# Fitting a nanobody to a bacterial UPF0033 domain

A lone aspartate interrupts a run of valines and leucine along one strand of this target, a bacterial UPF0033 domain-containing protein. That strand and a helix bearing two arginines and a glutamate make up the binding site. Nothing here is measured: the structures and the effects on binding are all computational predictions.

Target sequence: MVWNSDSHYSNTSSGNNATGHDLECDLRGLRCPMNWVRAKVWLETLPAGSVVRLRLDDARGARELPRAAEAEGYAVLDVVHDAKANEWQILLEK

Starting nanobody: QVQLQESGGGLVQPGGSLRLSCAASGTISKINSLGWYRQAPGKERELVASIFRSGYTLYAESVEGRFTISRDNVKNTLYLQMNSLKPEDTAMYYCRDARHKSWGQGTQVTVSS

Predicted complex (target, then binder):
């Protein structure tokens, strides 16, 4: 399914090909579990093997999203806490 | 691909400690994400702890403050130090590179009063 309302808005680093370009989804402002729900809808539009970066500002989400992603078969490759920006970045592979 | 083999499980009393080991066939320091997982009877497999190439660690809420994940790049081994063990920690424990899809045999941890 096409992610028209948010994918059109949030495509700042969307990969127009599956070549391994960094793809980013900004989930700041969303709380657990809605941040993961929105991320999943976006991830479903991407090819298998895509490496993506999720941005969060929800500390609970930063702990729980990696667990949920692992449970659904995504590989969590890194978690970075940027304390100055008060955000977490989670690197995933579909 | 790096092959990983768990060991160190056993039977322990509540409040006790165990140290699980995960021997790697390849260079562990180059793996971006390593984790310990567990599966108790009748429950889904869950992430217990992860350590990333950056050194950042994550823990399940139920084990935070009691378990410590670490790696020794010289010995090429991942560890899980488990302290203050509880009966609910009883499970088969697995170590895994985040990019591998298959699960090994695991190592059984049983906490029995």
């Amino acid at each position: 399914m096409v992610w028209n309302s948010d994918s059109h808005y949030s495509n700042t680093s969307s990969g127009n090909n599956a070549t391994g370009h960094d793809l980013e989804c900004d989930l700041r402002g969303l709380r657990c579990p809605m941040n993961w729900v929105r991320a999943k809808v976006w991830l479903e539009t991407l090819p298998a093997g895509s490496v993506v970066r999720l941005r969060l500002d929800d500390a609970r989400g930063a702990r729980e999203l990696p667990r949920a992603a692992e449970a659904e078969g995504y590989a969590v490759l890194d978690v970075v806490h940027d304390a100055k920006a008060n955000e977490w970045q989670i690197l995933l592979e579909k | 691909q790096v092959q990983l083999q768990e060991s160190g499980g056993g039977l322990v009393q509540p409040g006790g400690s165990l140290r699980l080991s995960c021997a790697a066939s390849g260079t562990i320091s180059k793996i971006n994400s390593l984790g310990w997982y567990r599966q108790a009877p009748g429950k889904e497999r869950e992430l217990v702890a992860s350590i990333f190439r950056s050194g950042y660690t994550l823990y399940a809420e139920s084990v935070e403050g009691r378990f410590t994940i670490s790696r020794d790049n010289v010995k090429n081994t991942l560890y899980l130090q488990m302290n203050s063990l509880k009966p609910e920690d009883t499970a088969m424990y697995y170590c895994r590179d985040a990019r591998h899809k298959s699960w090994g045999q695991g190592t059984q941890v049983t906490v029995s009063s």

Residues are numbered sequentially along each chain, without an antibody numbering scheme. At the start, the binder's CDR2 loop lies against the target strand from Val76 to Val79 and reaches Pro66 and Arg67 on the helix. CDR1 touches the same strand, framework Tyr37 hydrogen-bonds to target Glu70, and CDR3 meets target Gly73, Leu77 and Glu93. All mutations are in the binder, and each design is compared with its parent, the best design up to that point.

## Glycine in place of Arg99

Arg99, in CDR3, rests against target Leu77 and forms a salt bridge with Glu93. Glycine is predicted to weaken binding. The model cannot place this design reliably, but removing the side chain plausibly costs those contacts and loosens the loop.

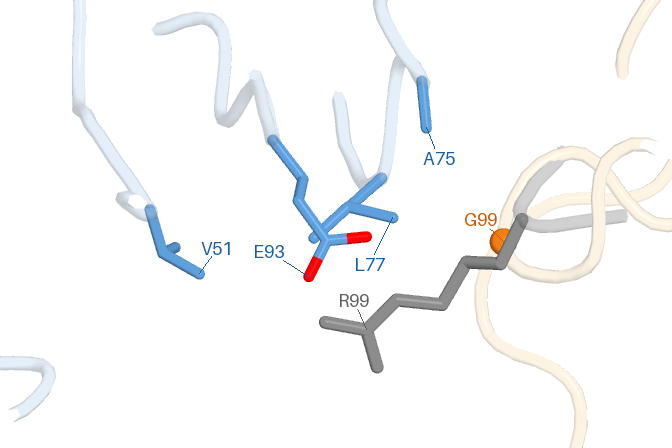
Gly99 laid onto the parent's pose near target Leu77 and Glu93, with the old side chain gray, the new residue orange and the target blue. Dashes in these pictures mark polar contacts in a single prediction; the discussion ignores those that don't recur across predictions.

## Leucine in place of Phe52, lysine of Ser54, phenylalanine of Leu58, valine of Arg99

In CDR2, Phe52 covers the target strand from Val76 to Val79, Ser54 hydrogen-bonds to Asp78, and Leu58 leans on Pro66. Arg99 still meets Leu77 and Glu93. The design is far inferior by the score. With four contact residues changed and no dependable pose, none can be singled out.

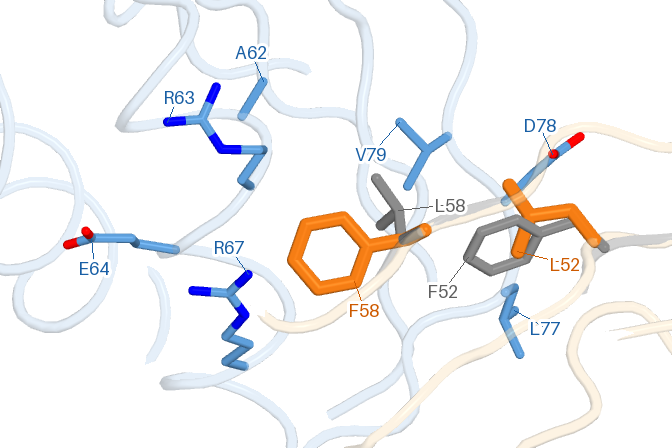
Phe58 and Leu52 laid onto the parent's pose, with target Arg63, Arg67 and Leu77 to Val79.

## Lysine in place of Ser33, aspartate of Tyr59

Ser33, in CDR1, hydrogen-bonds to the backbone of target Val76 and touches Leu77, while the backbone of Tyr59, in CDR2, bonds to Arg67. The pair is expected to reduce affinity.

Both new charges find partners on the target: Lys33 pairs with Glu70, and Asp59 with Arg63 and Arg67. But the binder shifts, and its Arg99 loses Leu77 and Glu93. The new salt bridges apparently do not repay the lost contacts.

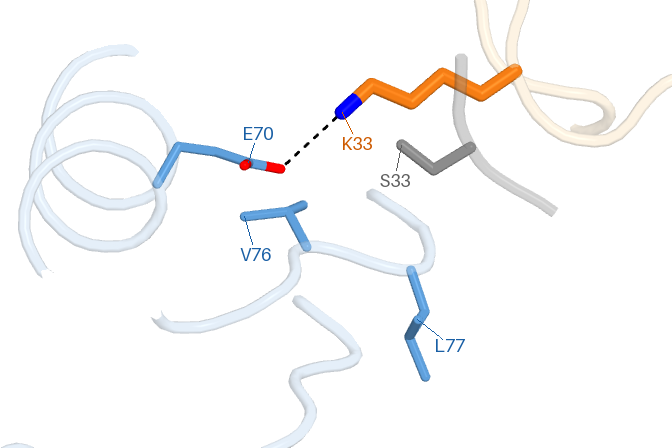
Lys33 in place of serine, with target Glu70, Val76 and Leu77.

## Aspartate in place of Leu58

Leu58 makes a hydrophobic contact with Pro66 on the target helix. With aspartate here the modelled interface improves, and this design becomes the parent.

Asp58 forms salt bridges with target Arg63 and Arg67, so an acid seems better matched than leucine to this positive patch. As the pose adjusts, binder Glu64 and the Tyr59 backbone also engage Arg63, and the Ser54 backbone gains a hydrogen bond to Asp78.

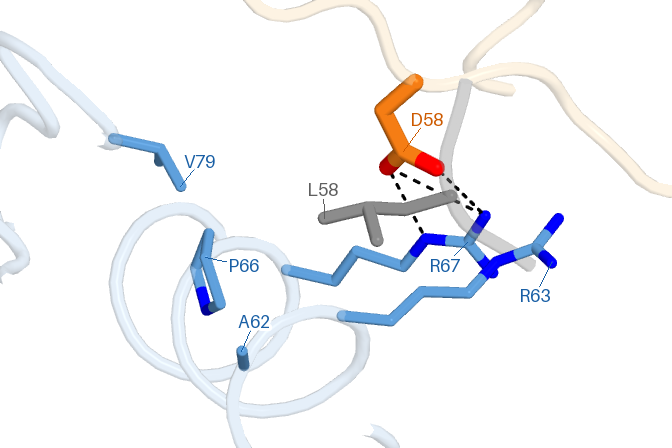
Asp58 in place of leucine, with target Arg63, Pro66 and Arg67.

## Methionine in place of Ser54

Ser54 now bonds to target Asp78 through both backbone and side chain, and also to the backbone of Val79. Methionine is predicted to be harmful.

In a shifted pose, Met54 keeps the backbone bond and lies against Asp78 and Val80. It has no hydroxyl, however, and the added packing probably cannot make up for serine's side-chain hydrogen bonds.

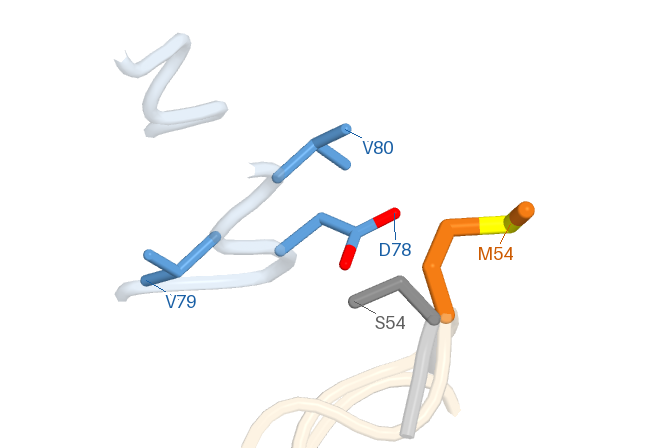
Met54 in place of serine, with target Asp78, Val79 and Val80.

## Glutamine in place of Arg53, aspartate of Lys101

Arg53, in CDR2, lies against target Asp78 and forms a salt bridge with it. Lys101, in CDR3, hydrogen-bonds to the Gly73 backbone. Together the mutations are predicted to weaken binding.

Gln53 only grazes Asp78, and Asp101 makes no lasting contact, although binder Arg96 picks up a salt bridge to Glu70. Either lost positive charge could matter on this acidic target surface.

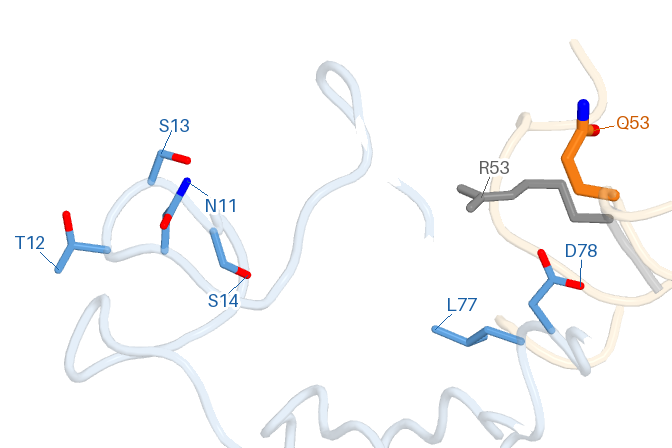
Gln53 in place of arginine, with target Leu77, Asp78 and Asn11 to Ser14.

## Methionine in place of Leu34, tyrosine of Phe52, leucine of Tyr56, leucine of Thr57

Phe52 sits on target Val76, Asp78 and Val79, and Tyr56 on Val79. Leu34 in CDR1 and Thr57 in CDR2 have no consistent target contact. This design is superior by the score, and all four mutations are carried forward.

Tyr52 still covers both valines and Leu56 takes over at Val79, while Met34 and Leu57 remain off the interface. Binder Ser33 gains a hydrogen bond to the Leu77 backbone, and Ser54 now touches Val80. The loops may sit more snugly on the strand, though no single mutation can take the credit.

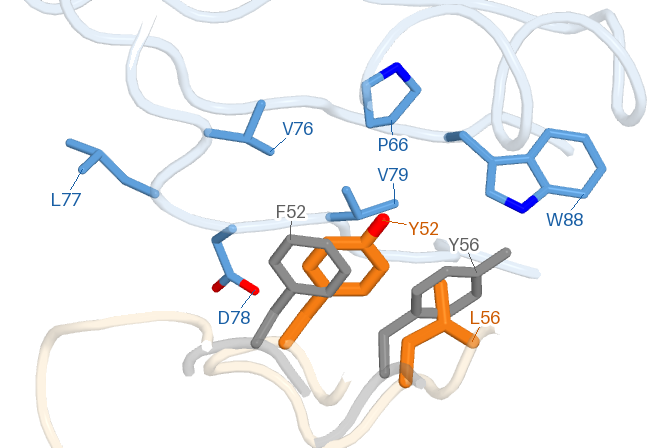
Tyr52 and Leu56 in place of phenylalanine and tyrosine, with target Pro66 and Val76 to Val79.

## Asparagine in place of Ser33

Ser33 now holds the backbone of target Leu77 with its hydroxyl. Asparagine is expected to reduce affinity sharply.

Asn33 bonds to the Val76 backbone instead. The larger amide may fit poorly so close to the strand, but trading one hydrogen bond for another does not explain so large a drop.

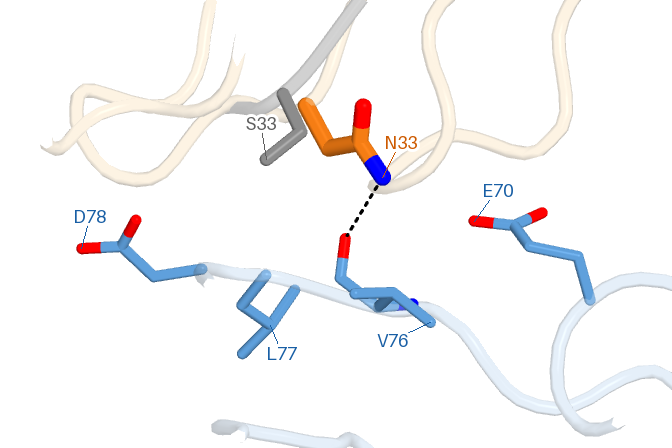
Asn33 in place of serine, with target Glu70 and Val76 to Asp78.

## Lysine in place of Asn32, alanine of Ser33, asparagine of Leu56, leucine of Ala98

Asn32, in CDR1, makes no regular contact. Ser33 bonds to target Leu77, Leu56 rests on Val79, and Ala98, in CDR3, just brushes Ala75 and Val76. The modelled interface deteriorates badly, and no convincing pose emerges. Losing the hydroxyl at 33 and the hydrophobic side chain at 56 are reasonable suspects, but the effects cannot be separated.

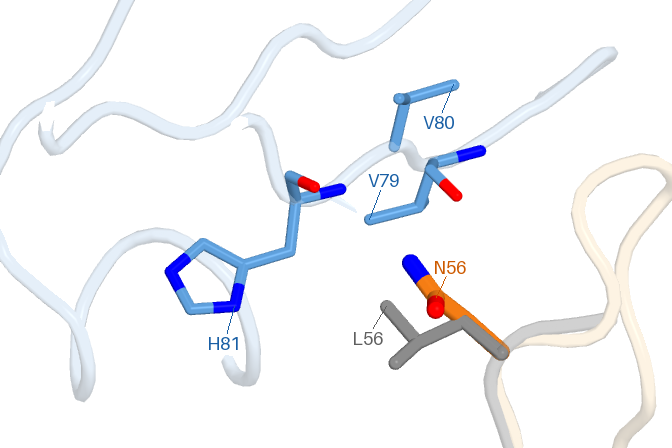
Asn56 laid onto the parent's pose, with target Val79, Val80 and His81.

## Proline in place of Leu56

Leu56 provides hydrophobic cover for target Val79. Proline is predicted to weaken binding greatly.

Pro56 loses hold of the target, and the damage spreads along CDR2: Ser54 lets go of Val79 and Val80, and the Arg53 backbone exchanges its bond to Asp78 for one to Leu77. Binder Ser33 and Tyr52 gain contacts with Val76 and Asp78, respectively. Proline's ring probably distorts the loop as well as falling short of the valine.

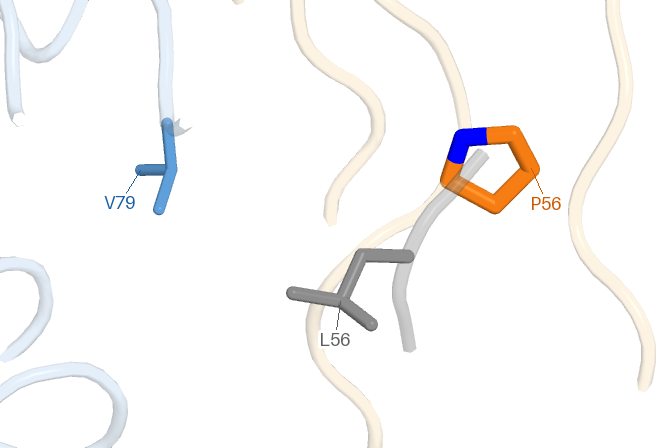
Pro56 in place of leucine, with target Val79.

## Lysine in place of Ser54, proline of Ala98

Ser54 hydrogen-bonds to target Asp78 and Val79 and touches Val80, whereas Ala98 only skims Ala75 and Val76. By the score, the result is far inferior.

Pro98 settles against Ala75 and Val76, and binder Tyr52 reaches Asp78. Lys54, however, keeps only the Val80 contact and forms no salt bridge with the nearby aspartate. Losing serine's hydrogen bonds is a likely cause, as with methionine, though the proline may contribute.

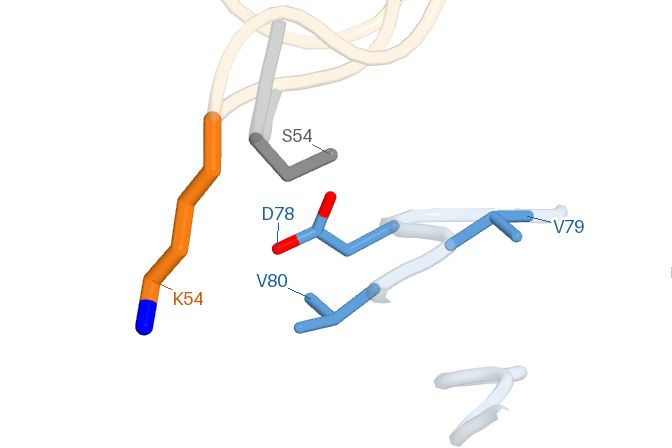
Lys54 in place of serine, with target Asp78, Val79 and Val80.

## Arginine in place of Ser33, phenylalanine of Ser54, tryptophan of Asp58, phenylalanine of Lys101

The two serines hydrogen-bond to the target strand, Asp58 pairs with Arg63 and Arg67, and Lys101 lightly touches Gly73 to Ala75. These mutations are predicted to be very harmful. The binder's placement is uncertain, but bulky side chains at three small polar anchors could well crowd the interface and strip its bonds.

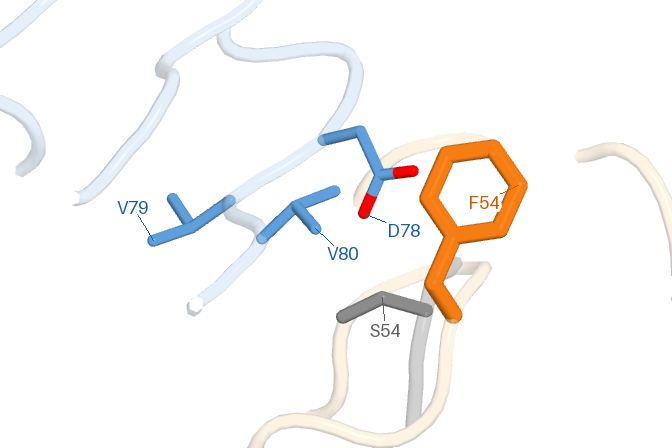
Phe54 laid onto the parent's pose, with target Asp78, Val79 and Val80.

## Glutamine in place of Ser33, glycine of Leu56

Ser33 bonds to the target's Leu77 backbone, and Leu56 covers Val79. Affinity is expected to fall with this pair.

Gln33 touches Leu77 without the hydrogen bond, and Gly56 hardly reaches Val79. The binder shifts, and CDR2 rearranges much as it does with Pro56, again pulling Ser54 from Val79 and Val80. This suggests that leucine helps seat the loop. A new salt bridge from binder Glu61 to target Arg63 evidently does not compensate.

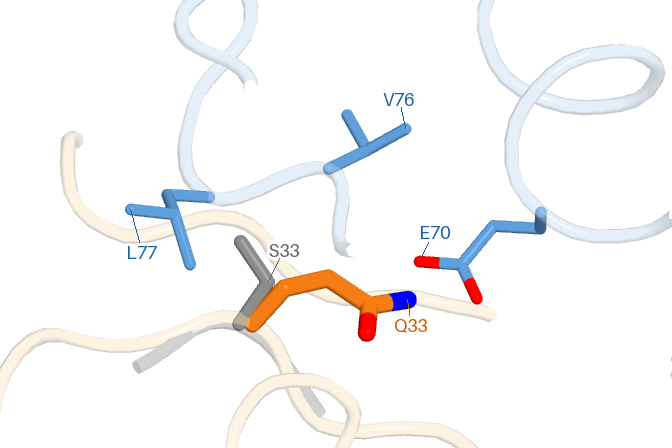
Gln33, with the parent laid onto the new pose, beside target Glu70, Val76 and Leu77.

## Asparagine in place of Ser33, methionine of Tyr52, valine of Leu56, asparagine of Asp58

Ser33, Tyr52 and Leu56 all meet the target strand, and Asp58 holds the two helix arginines. Predicted binding is much weaker, and the pose is too uncertain to read. Asn33 already fares badly alone, and neutralizing Asp58 would also remove its salt bridges.

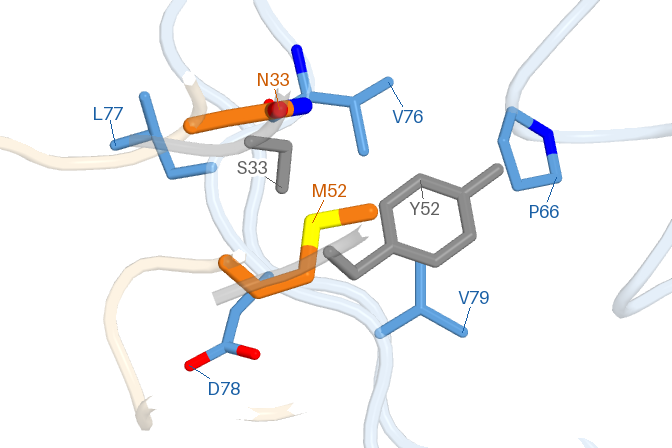
Met52 and Asn33 in place of tyrosine and serine, with target Pro66 and Val76 to Val79.

## Phenylalanine in place of Tyr52, histidine of Tyr59, isoleucine of Ala98, serine of Lys101

Tyr52 lies on target Val76 and Val79, and the Tyr59 backbone bonds to Arg63. Ala98 and Lys101 make glancing contacts between Gly73 and Val76. The modelled interface deteriorates severely.

The binder adopts a different pose, with Phe52 on target Pro66, Arg67 and Glu70, Ile98 on Ala71, and neither His59 nor Ser101 engaged. Phenylalanine lies on the strand in earlier designs, so it is unlikely to explain the move alone.

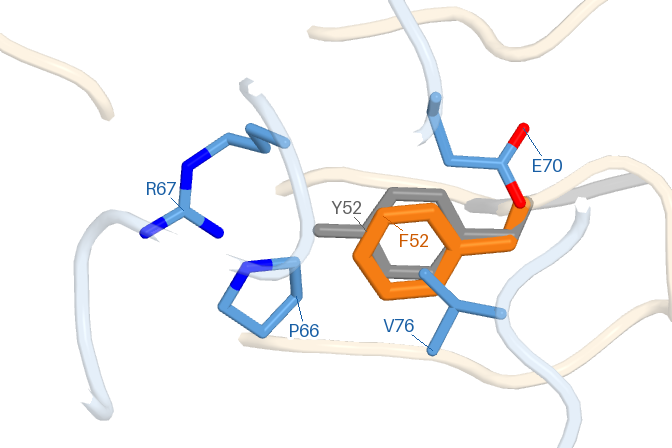
Phe52, with the parent laid onto the new pose, beside target Pro66, Arg67, Glu70 and Val76.

## Leucine in place of Ala98

The methyl group of Ala98 scarcely reaches target Ala75 and Val76. Leucine is expected to enhance affinity, and it joins the parent.

The Leu98 backbone hydrogen-bonds to that of Val76, while binder Arg96 closes on Glu70 and Lys101 on Ala75. Leucine seems to seat CDR3 more closely. Its earlier appearance, in a design that fares badly, comes with three other mutations that presumably mask the benefit.

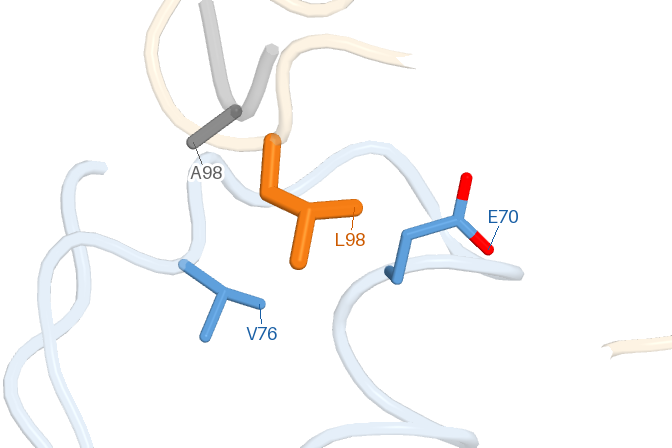
Leu98 in place of alanine, with target Glu70 and Val76.

## Histidine in place of Arg96, proline of Arg99

In CDR3, Arg96 lies against target Glu70 and forms a salt bridge with it, while Arg99 now only rests on Leu77. The pair is predicted to strengthen binding, and both mutations are kept.

His96 touches and hydrogen-bonds to Glu70, and Pro99 preserves the Leu77 contact, although Leu98 loses its backbone bond to Val76. Unlike glycine, proline offers a hydrophobic surface and stiffens the loop. That may help, but the contacts do not clearly explain the gain or divide it between the mutations.

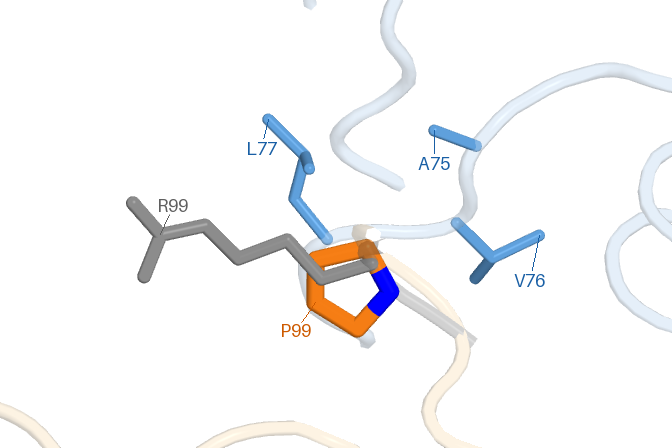
Pro99 in place of arginine, with target Ala75, Val76 and Leu77.

## What this target wants from a binder

That last design is the best overall, far superior to the start by the score and with a confidently predicted interface. It carries Met34, Tyr52, Leu56, Leu57, Asp58, His96, Leu98 and Pro99.

Final nanobody: QVQLQESGGGLVQPGGSLRLSCAASGTISKINSMGWYRQAPGKERELVASIYRSGLLDYAESVEGRFTISRDNVKNTLYLQMNSLKPEDTAMYYCHDLPHKSWGQGTQVTVSS

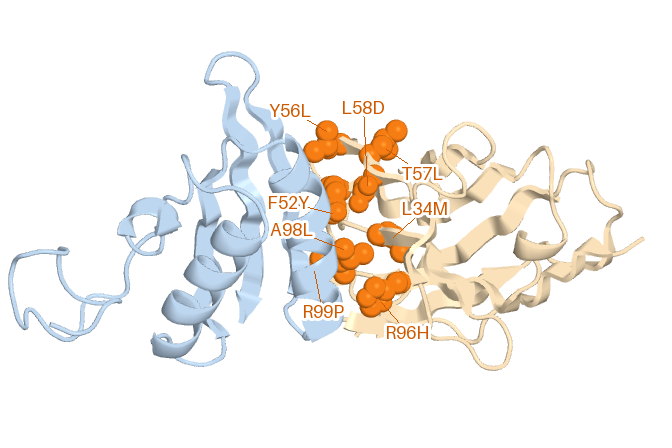
The final complex, with the target pale blue, the binder pale orange and side chains that differ from the start as orange spheres.

Along the target strand, the predictions favor small hydrogen-bonding residues flanked by hydrophobic ones. Binder Ser33 bonds to the Leu77 backbone, and Ser54 to Asp78 and the Val79 backbone, with Arg53 alongside Asp78. Around them, an aromatic ring at 52 covers target Pro66 and Val79, Leu56 also covers Val79, Leu98 meets Val76, and Pro99 meets Leu77.

On the helix, they favor an acid at binder position 58 facing target Arg63 and Arg67, supported by binder Glu64 and the Tyr59 backbone. Target Glu70 takes a hydrogen-bonding partner at 96, where histidine serves, and binder Lys101 holds the adjoining Gly73 and Ala75.

The predictions argue against enlarging either serine, putting proline at 56 or glycine at 99, and adding salt bridges at the expense of contacts with the strand.